Client: The target is a DUF3305 domain-containing protein from Gammaproteobacteria. Its sequence is: MNTPFPVSVIMEKRPPANKWADAYWKAIGLIVGEQESSELKLLQEQGDVQQYLVPNLQIQLYKDQCESYYHNMKSPKPSCYIIANRPENAMPEPFLVSMSFDEAHAYLEGGDEEVYSVAIPPELYLWAEAYVIDNYFPEKKKKRKLNNWKKDGGNVRA

The starting design is an 86-residue minibinder: SRRLRRRLRAELRAQLRRIADMADDPDDMSDDQLLITVRAFFRANGVPNPPVFDADFLVAAGRRIVRDGDEDAVDELVDLVEANRQ

Structure prediction before any mutation:
């Protein structure tokens, strides 16, 4: 049974891209570890850019998602996916951090949540890699390398 | 029908654009991300197992759409949905 990995999300409010647009939000990173306070914290304000810490989220890994974790970690840009509520006229509220693109994509298909992509902190990468090594046993022949043949057909879903 | 086709085209572009925007750069999308997205589009539109399309074809079409805005690739995938809906 794996222990959840503690992270906090850095949300950034940016000025409008043009005079017809509204200010917008992005998730820009993760901080590893537990925070003493569970309250939203202003980290920095520089010009029209503001950064907030959303504390004390947790990453949970599941055995049936390990193929998804593997493909993410071996991709050109390995990422953590942050899923957030969309309150009207307020900062999106992160509630889930996932290492699985399959999971993130399900939320994008639903259309009710924001989904952000950020870099995987090194400590988190090592932790997830150890889990995948222990729990992911591909039974098929080696992945095809030739560009004219079928690629590996995607992630195992449950 | 023309109304269905317009909806399918718009939906496909919107789904791929959302994933591409999440990545910041369309070239950073993996083949796996493209494949999952295109297959999900097929399933949502009545094609749960696209038996005549292989992964390489779907990935290539998806990449043409996100990288180049290739309308022919959009039409190729929508044609397949229209021909194979259950």
């Amino acid at each position: 049974m794996n222990t959840p990995f503690p992270v906090s999300v850095i949300m950034e409010k940016r000025p409008p891209a043009n005079k017809w647009a509204d200010a917008y939000w992005k998730a820009i990173g993760l901080i590893v570890g537990e925070q003493e306070s569970s309250e939203l914290k202003l980290l920095q304000e520089q010009g029209d850019v503001q950064q907030y810490l959303v504390p004390n989220l947790q990453i949970q890994l599941y055995k049936d998602q390990c193929e998804s974790y593997y493909h993410n970690m071996k991709s050109p840009k390995p990422s953590c996916y942050i899923i957030a509520n969309r309150p009207e006229n307020a900062m999106p509220e992160p509630f889930l951090v996932s290492m699985s693109f399959d999971e993130a994509h399900a939320y994008l298909e639903g259309g009710d949540e924001e989904v952000y992509s950020v870099a995987i902190p090194p400590e988190l990468y090592l932790w997830a890699e150890a889990y995948v090594i222990d729990n992911y046993f591909p039974e098929k022949k080696k992945k095809r390398k030739l560009n004219n043949w079928k690629k590996d057909g995607g992630n195992v879903r449950a | 029908s023309r109304r269905l086709r317009r909806r399918l085209r718009a939906e496909l572009r919107a789904q791929l654009r959302r994933i591409a925007d999440m990545a910041d750069d369309p070239d950073d999308m993996s083949d796996d991300q493209l494949l999952i997205t295109v297959r999900a589009f097929f399933r949502a539109n009545g094609v749960p197992n696209p038996p005549v399309f292989d992964a390489d074809f779907l990935v290539a079409a998806g990449r043409r759409i996100v990288r180049d805005g290739d309308e022919d690739a959009v039409d190729e995938l929508v044609d397949l949905v229209e021909a194979n809906r259950q």

Where does it sit on the target?

Consultant: It covers a site where the target's helical residues F101, H105 and L108 meet strand residues Y81 and V115 through S117. The binder's first two helices and the loop between them supply the contacts. These structures, like every judgment of whether binding rises, falls or holds, are computed rather than measured.

Client: True or false: R18→K, M29→V and P51→E together strengthen binding.

Consultant: True, predicted binding improves greatly, and this candidate becomes the parent sequence. In binder helix 1, K18 keeps arginine's hydrogen bond to the backbone of target L108 and also rests against that residue. Loop positions 29 and 51 make no lasting contact before or after. The binder shifts, and its I19 loses target H105 and L108. Lysine may fit more snugly, but no single substitution can take the credit.

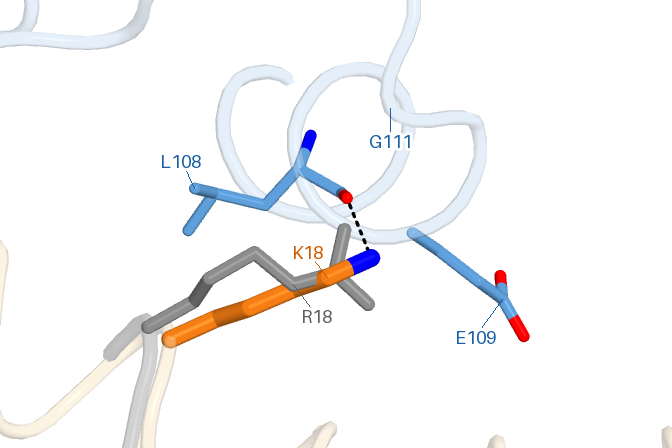
R18→K beside target L108, E109 and G111, with the old side chain gray, the new one orange and target residues blue. These views use one predicted model apiece and draw its polar contacts as dashes; the description keeps to bonds found in a majority of the models.

Client: Does combining D24→K, D32→E and I36→A strengthen binding?

Consultant: No, predicted binding gets much weaker, and the candidate cannot be placed reliably. In the parent sequence, loop residue D24 forms a salt bridge with target K26, which lysine would probably repel. In helix 2, I36 covers target F101 and H105, a job alanine seems too small for. Binder D32 touches target H71 near the negative D102, and glutamate retains that like charge.

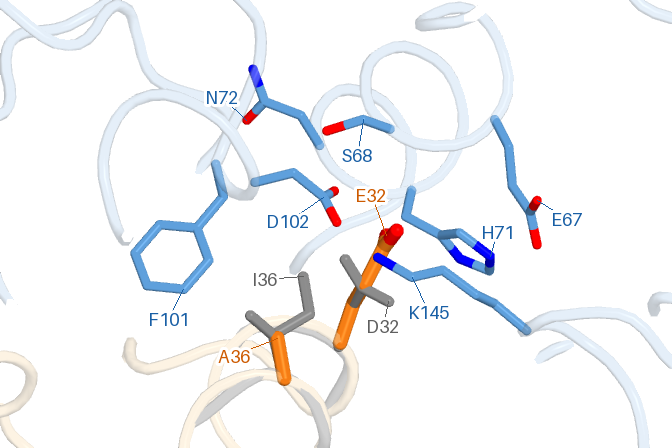
I36→A and D32→E overlaid on the parent pose, with target residues including H71, F101 and D102.

Client: Evaluate the effect of D31→Q and D56→S on affinity.

Consultant: Predicted affinity decreases sharply, with no dependable binding arrangement. Neither binder aspartate, in helices 2 and 3 respectively, has a steady partner on the target, so the contacts do not explain this loss.

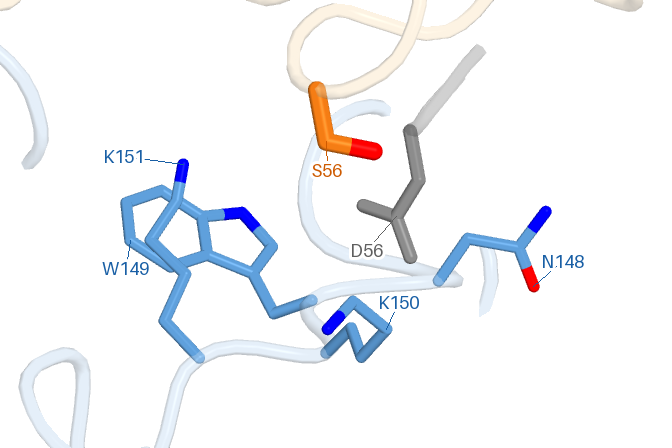
D56→S overlaid on the parent pose, near target N148, W149, K150 and K151.

Client: After K18→R and A83→E, does the binder attach better than before?

Consultant: No, it is predicted to attach far less well. The binder moves, although R18 keeps both the backbone hydrogen bond and the packing with target L108. Position 83, in helix 4, has no stable contact either way. Together with the first candidate, this hints that lysine suits position 18 better, but neither comparison isolates it.

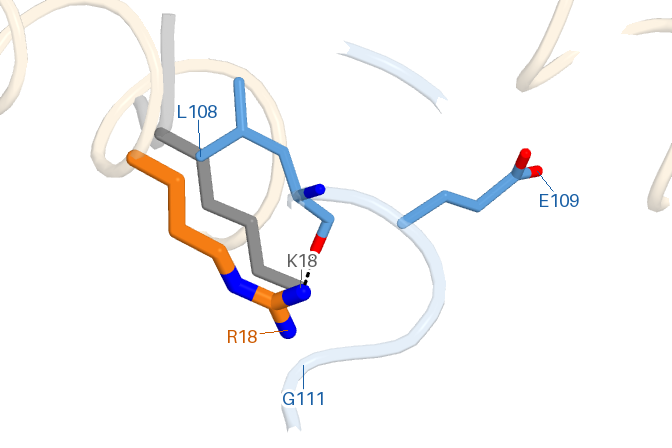
K18→R beside target L108, E109 and G111.

Client: True or false: Q33→R strengthens binding.

Consultant: False; modelled binding gets much weaker. Q33, in binder helix 2, hydrogen bonds to target Y81 and lies against F101. With arginine, the binder finds no convincing placement. This substitution stands alone, so the loss belongs to it: a longer, charged side chain probably fits poorly where a neutral amide meets these aromatic rings.

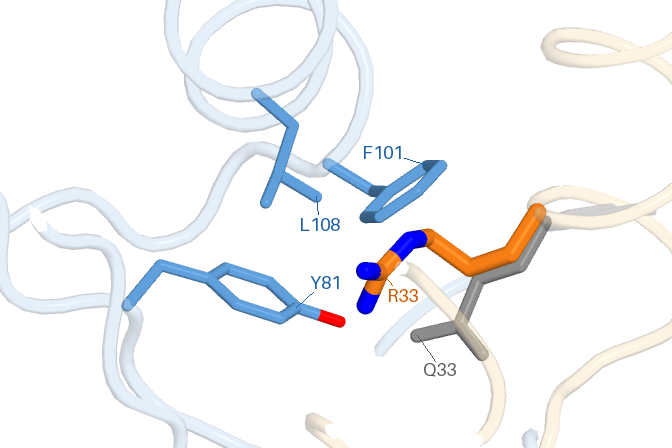
Q33→R overlaid on the parent pose, with target Y81, F101 and L108.

Client: Does K18→L with D56→F strengthen binding?

Consultant: No, computed binding falls steeply, and the binder's position becomes uncertain. Leucine could still touch target L108, but its side chain cannot donate a hydrogen bond to the backbone as lysine's can. Phenylalanine replaces a helix 3 charge that has no regular target contact. Either substitution could be responsible.

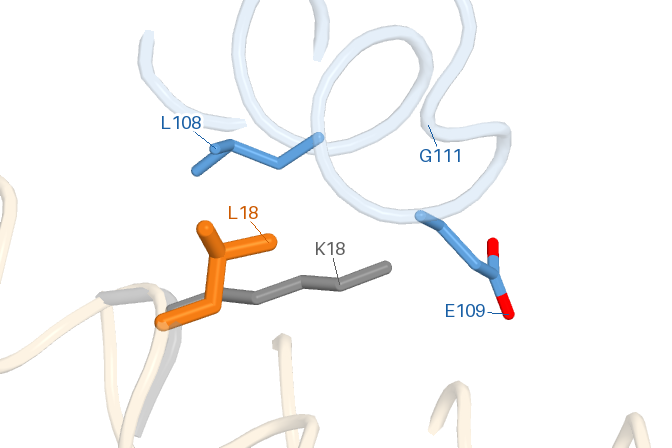
K18→L overlaid on the parent pose, with target L108, E109 and G111.

Client: Evaluate the effect of A44→Y on affinity.

Consultant: Expected affinity decreases greatly. At this helix 2 position, alanine and tyrosine both only graze target E109, and binder K18 even gains a hydrogen bond to the E109 backbone. The large ring may be hard to accommodate, but the contacts show no clear cause.

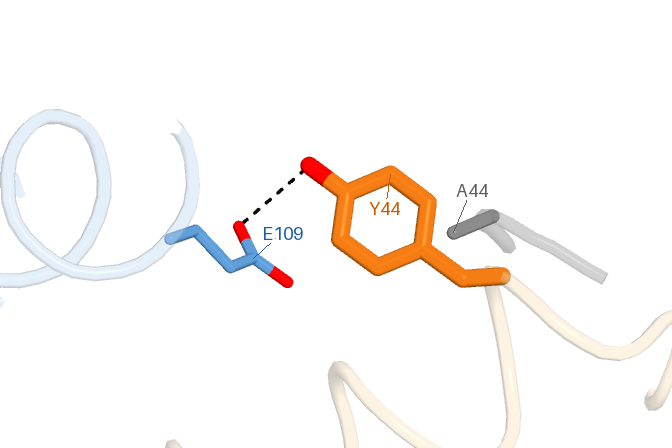
A44→Y beside target E109.

Client: Could you say whether the binder attaches better after Q15→N, Q33→V and V59→Q?

Consultant: It is predicted to attach much less well, without a trustworthy docked position. Valine cannot make the hydrogen bond from binder Q33 to target Y81, which plausibly contributes. However, the candidate also alters Q15 in helix 1, which skims target E109, and V59 in helix 3, which has no persistent contact.

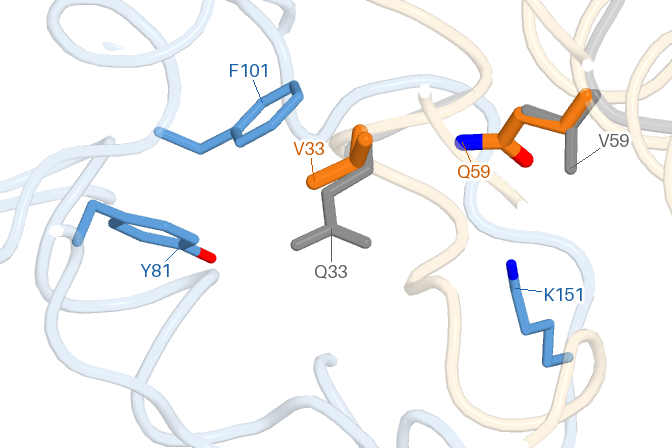
Q33→V and V59→Q overlaid on the parent pose, with target Y81, F101 and K151.

Client: True or false: M22→Y with R39→H strengthens binding.

Consultant: False; predicted binding is far weaker, and no reliable complex emerges. M22, in binder helix 1, nestles among target Y81, F101, L108, V115, Y116 and S117. Flexible methionine probably follows that pocket's shape in a way a rigid tyrosine ring cannot. Binder R39, in helix 2, has no steady contact, though its replacement may also matter.

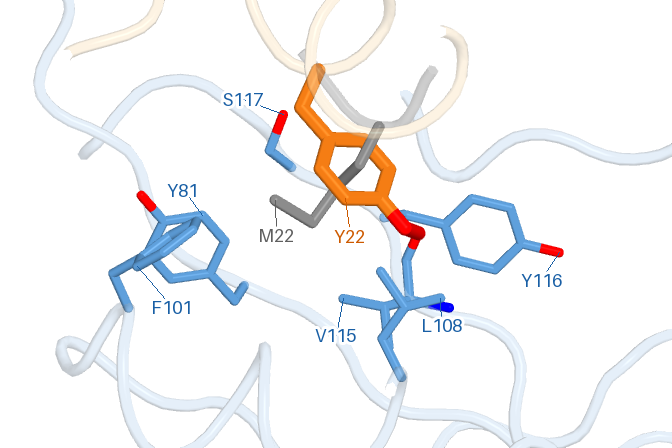
M22→Y among target Y81, F101, L108, V115, Y116 and S117.

Client: Does M22→K with S30→T strengthen binding?

Consultant: No, modelled binding gets much weaker, leaving the placement unresolved. Lysine is flexible like methionine, but would bring a charge into a largely nonpolar pocket, a likely penalty. Binder loop residue S30 only brushes target S75 and P76, and threonine's effect there cannot be separated out.

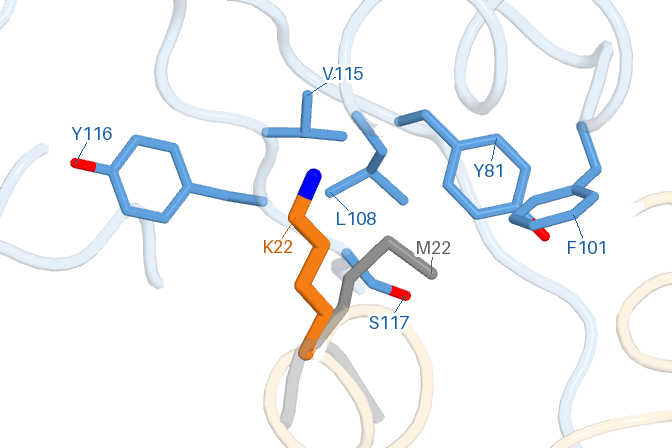
M22→K overlaid on the parent pose, among target Y81, F101, L108 and V115 through S117.

Client: Evaluate the effect of Q33→M, L35→M and A40→L on affinity.

Consultant: Computed affinity drops heavily, and the candidate has no well-defined pose. All three lie in binder helix 2. Methionine at 33 removes the amide that bonds to target Y81. A40 lightly touches target H105 and E109, so leucine might crowd them, while binder L35 has no consistent target partner.

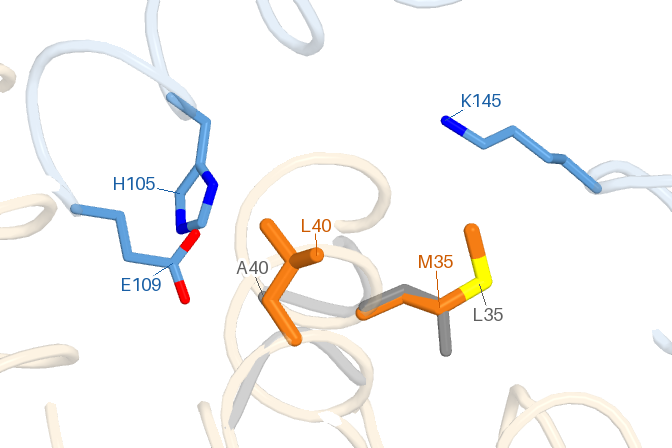
A40→L and L35→M overlaid on the parent pose, with target H105, E109 and K145.

Client: After I19→L and D28→N, does the binder attach better?

Consultant: Yes, it is predicted to attach better, and this candidate becomes the parent sequence. L19 in helix 1 leans on target F101, as isoleucine does. Loop residue N28 stays against target K77 but gives up the salt bridge. The binder repositions: its K18 gains a hydrogen bond to the backbone of target E109, its F53 meets target V156, and its T37 leaves target H105. The new fit may outweigh the lost charge pair, though which substitution drives it is unclear.

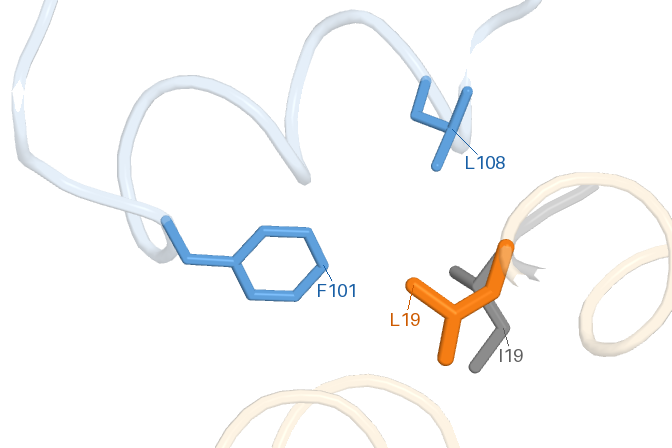
I19→L beside target F101 and L108.

Client: True or false: S30→V strengthens binding.

Consultant: True, predicted binding improves, and V30 joins the parent sequence. Where serine scarcely reaches target S75 and P76, valine sits against P76 and K77. Its nonpolar branches probably suit the proline ring and lysine's hydrocarbon stem. The pose adjusts too. Binder D21 gains a backbone hydrogen bond to target K26, while binder M22 picks up contact with target Y116 and a backbone-to-backbone hydrogen bond with S117. Binder D32 leaves target H71 and the like-charged D102, and binder F53 loses target V156.

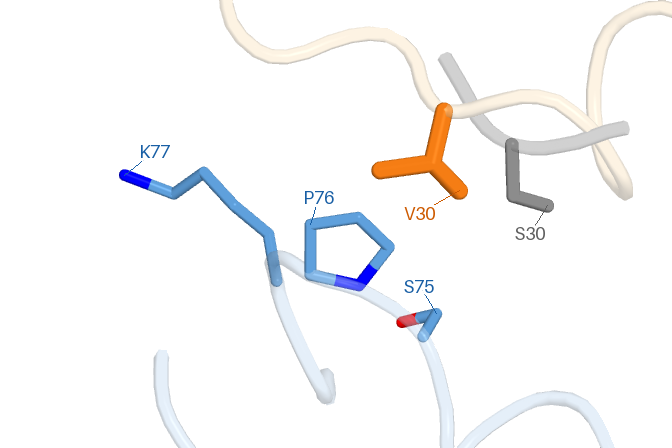
S30→V beside target S75, P76 and K77.

Client: Does combining K18→L, M22→I and N28→L strengthen binding?

Consultant: No, expected binding gets far weaker, with no credible docking. In the parent sequence, K18 hydrogen bonds to the backbone of target L108 and E109, and N28 now hydrogen bonds to target K77. Leucine side chains can do neither. Isoleucine, shorter and branched, may also fill the methionine pocket poorly.

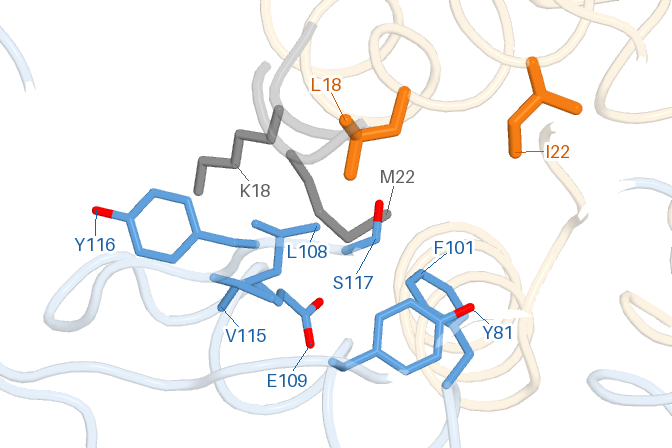
M22→I and K18→L overlaid on the parent pose, with target Y81, F101, L108, E109 and V115 through S117.

Client: Evaluate the effect of L19→P, A23→Q and A44→T on affinity.

Consultant: Predicted affinity decreases greatly, and the binding geometry is uncertain. Proline replaces a leucine that touches target F101 and may distort helix 1, which also carries K18 and M22. Binder A23 and A44 make only glancing contact with target S117 and E109 respectively, where larger side chains might not fit.

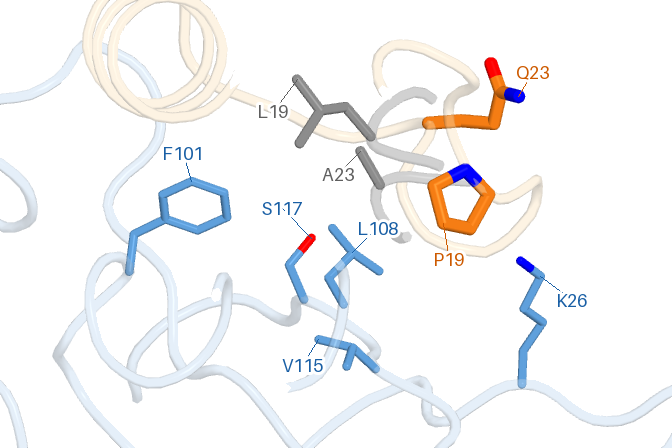
L19→P and A23→Q overlaid on the parent pose, with target K26, F101, L108, V115 and S117.

Client: Which candidate ranks best overall?

Consultant: The one carrying R18→K, I19→L, D28→N, M29→V, S30→V and P51→E. It has a confidently modelled interface and far better predicted binding than the start. Its sequence is: SRRLRRRLRAELRAQLRKLADMADDPDNVVDDQLLITVRAFFRANGVPNPEVFDADFLVAAGRRIVRDGDEDAVDELVDLVEANRQ

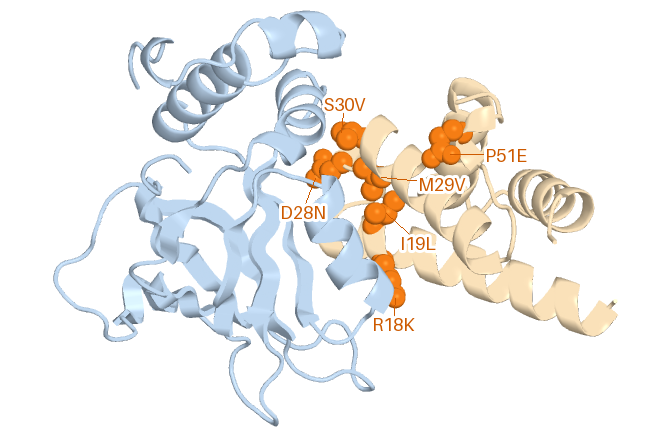
The whole final complex, with the target pale blue, the binder pale orange and side chains that differ from the start as orange spheres.

Client: What does this target want from a binder?

Consultant: The predictions favor a nonpolar center: flexible methionine at binder position 22 in the pocket lined by target Y81, F101 and L108, with binder L19 and I36 against target F101. A small hydrophobic valine at 30 suits the target's P76 and K77 loop.

Around that center, they favor polar partners: lysine at 18 for the backbone of target L108 and E109, glutamine at 33 for target Y81, asparagine at 28 for target K77, and aspartate at 24 for salt bridges with target R14 and K26. Binder Q15 also rests against target E109.

They most directly disfavor arginine at 33 and tyrosine at 44. With less certainty, because those substitutions come in groups, they also argue against charged, aromatic or branched side chains at 22, lost hydrogen bonding at 18 or 33, a positive charge at 24, a smaller residue at 36 and proline in helix 1.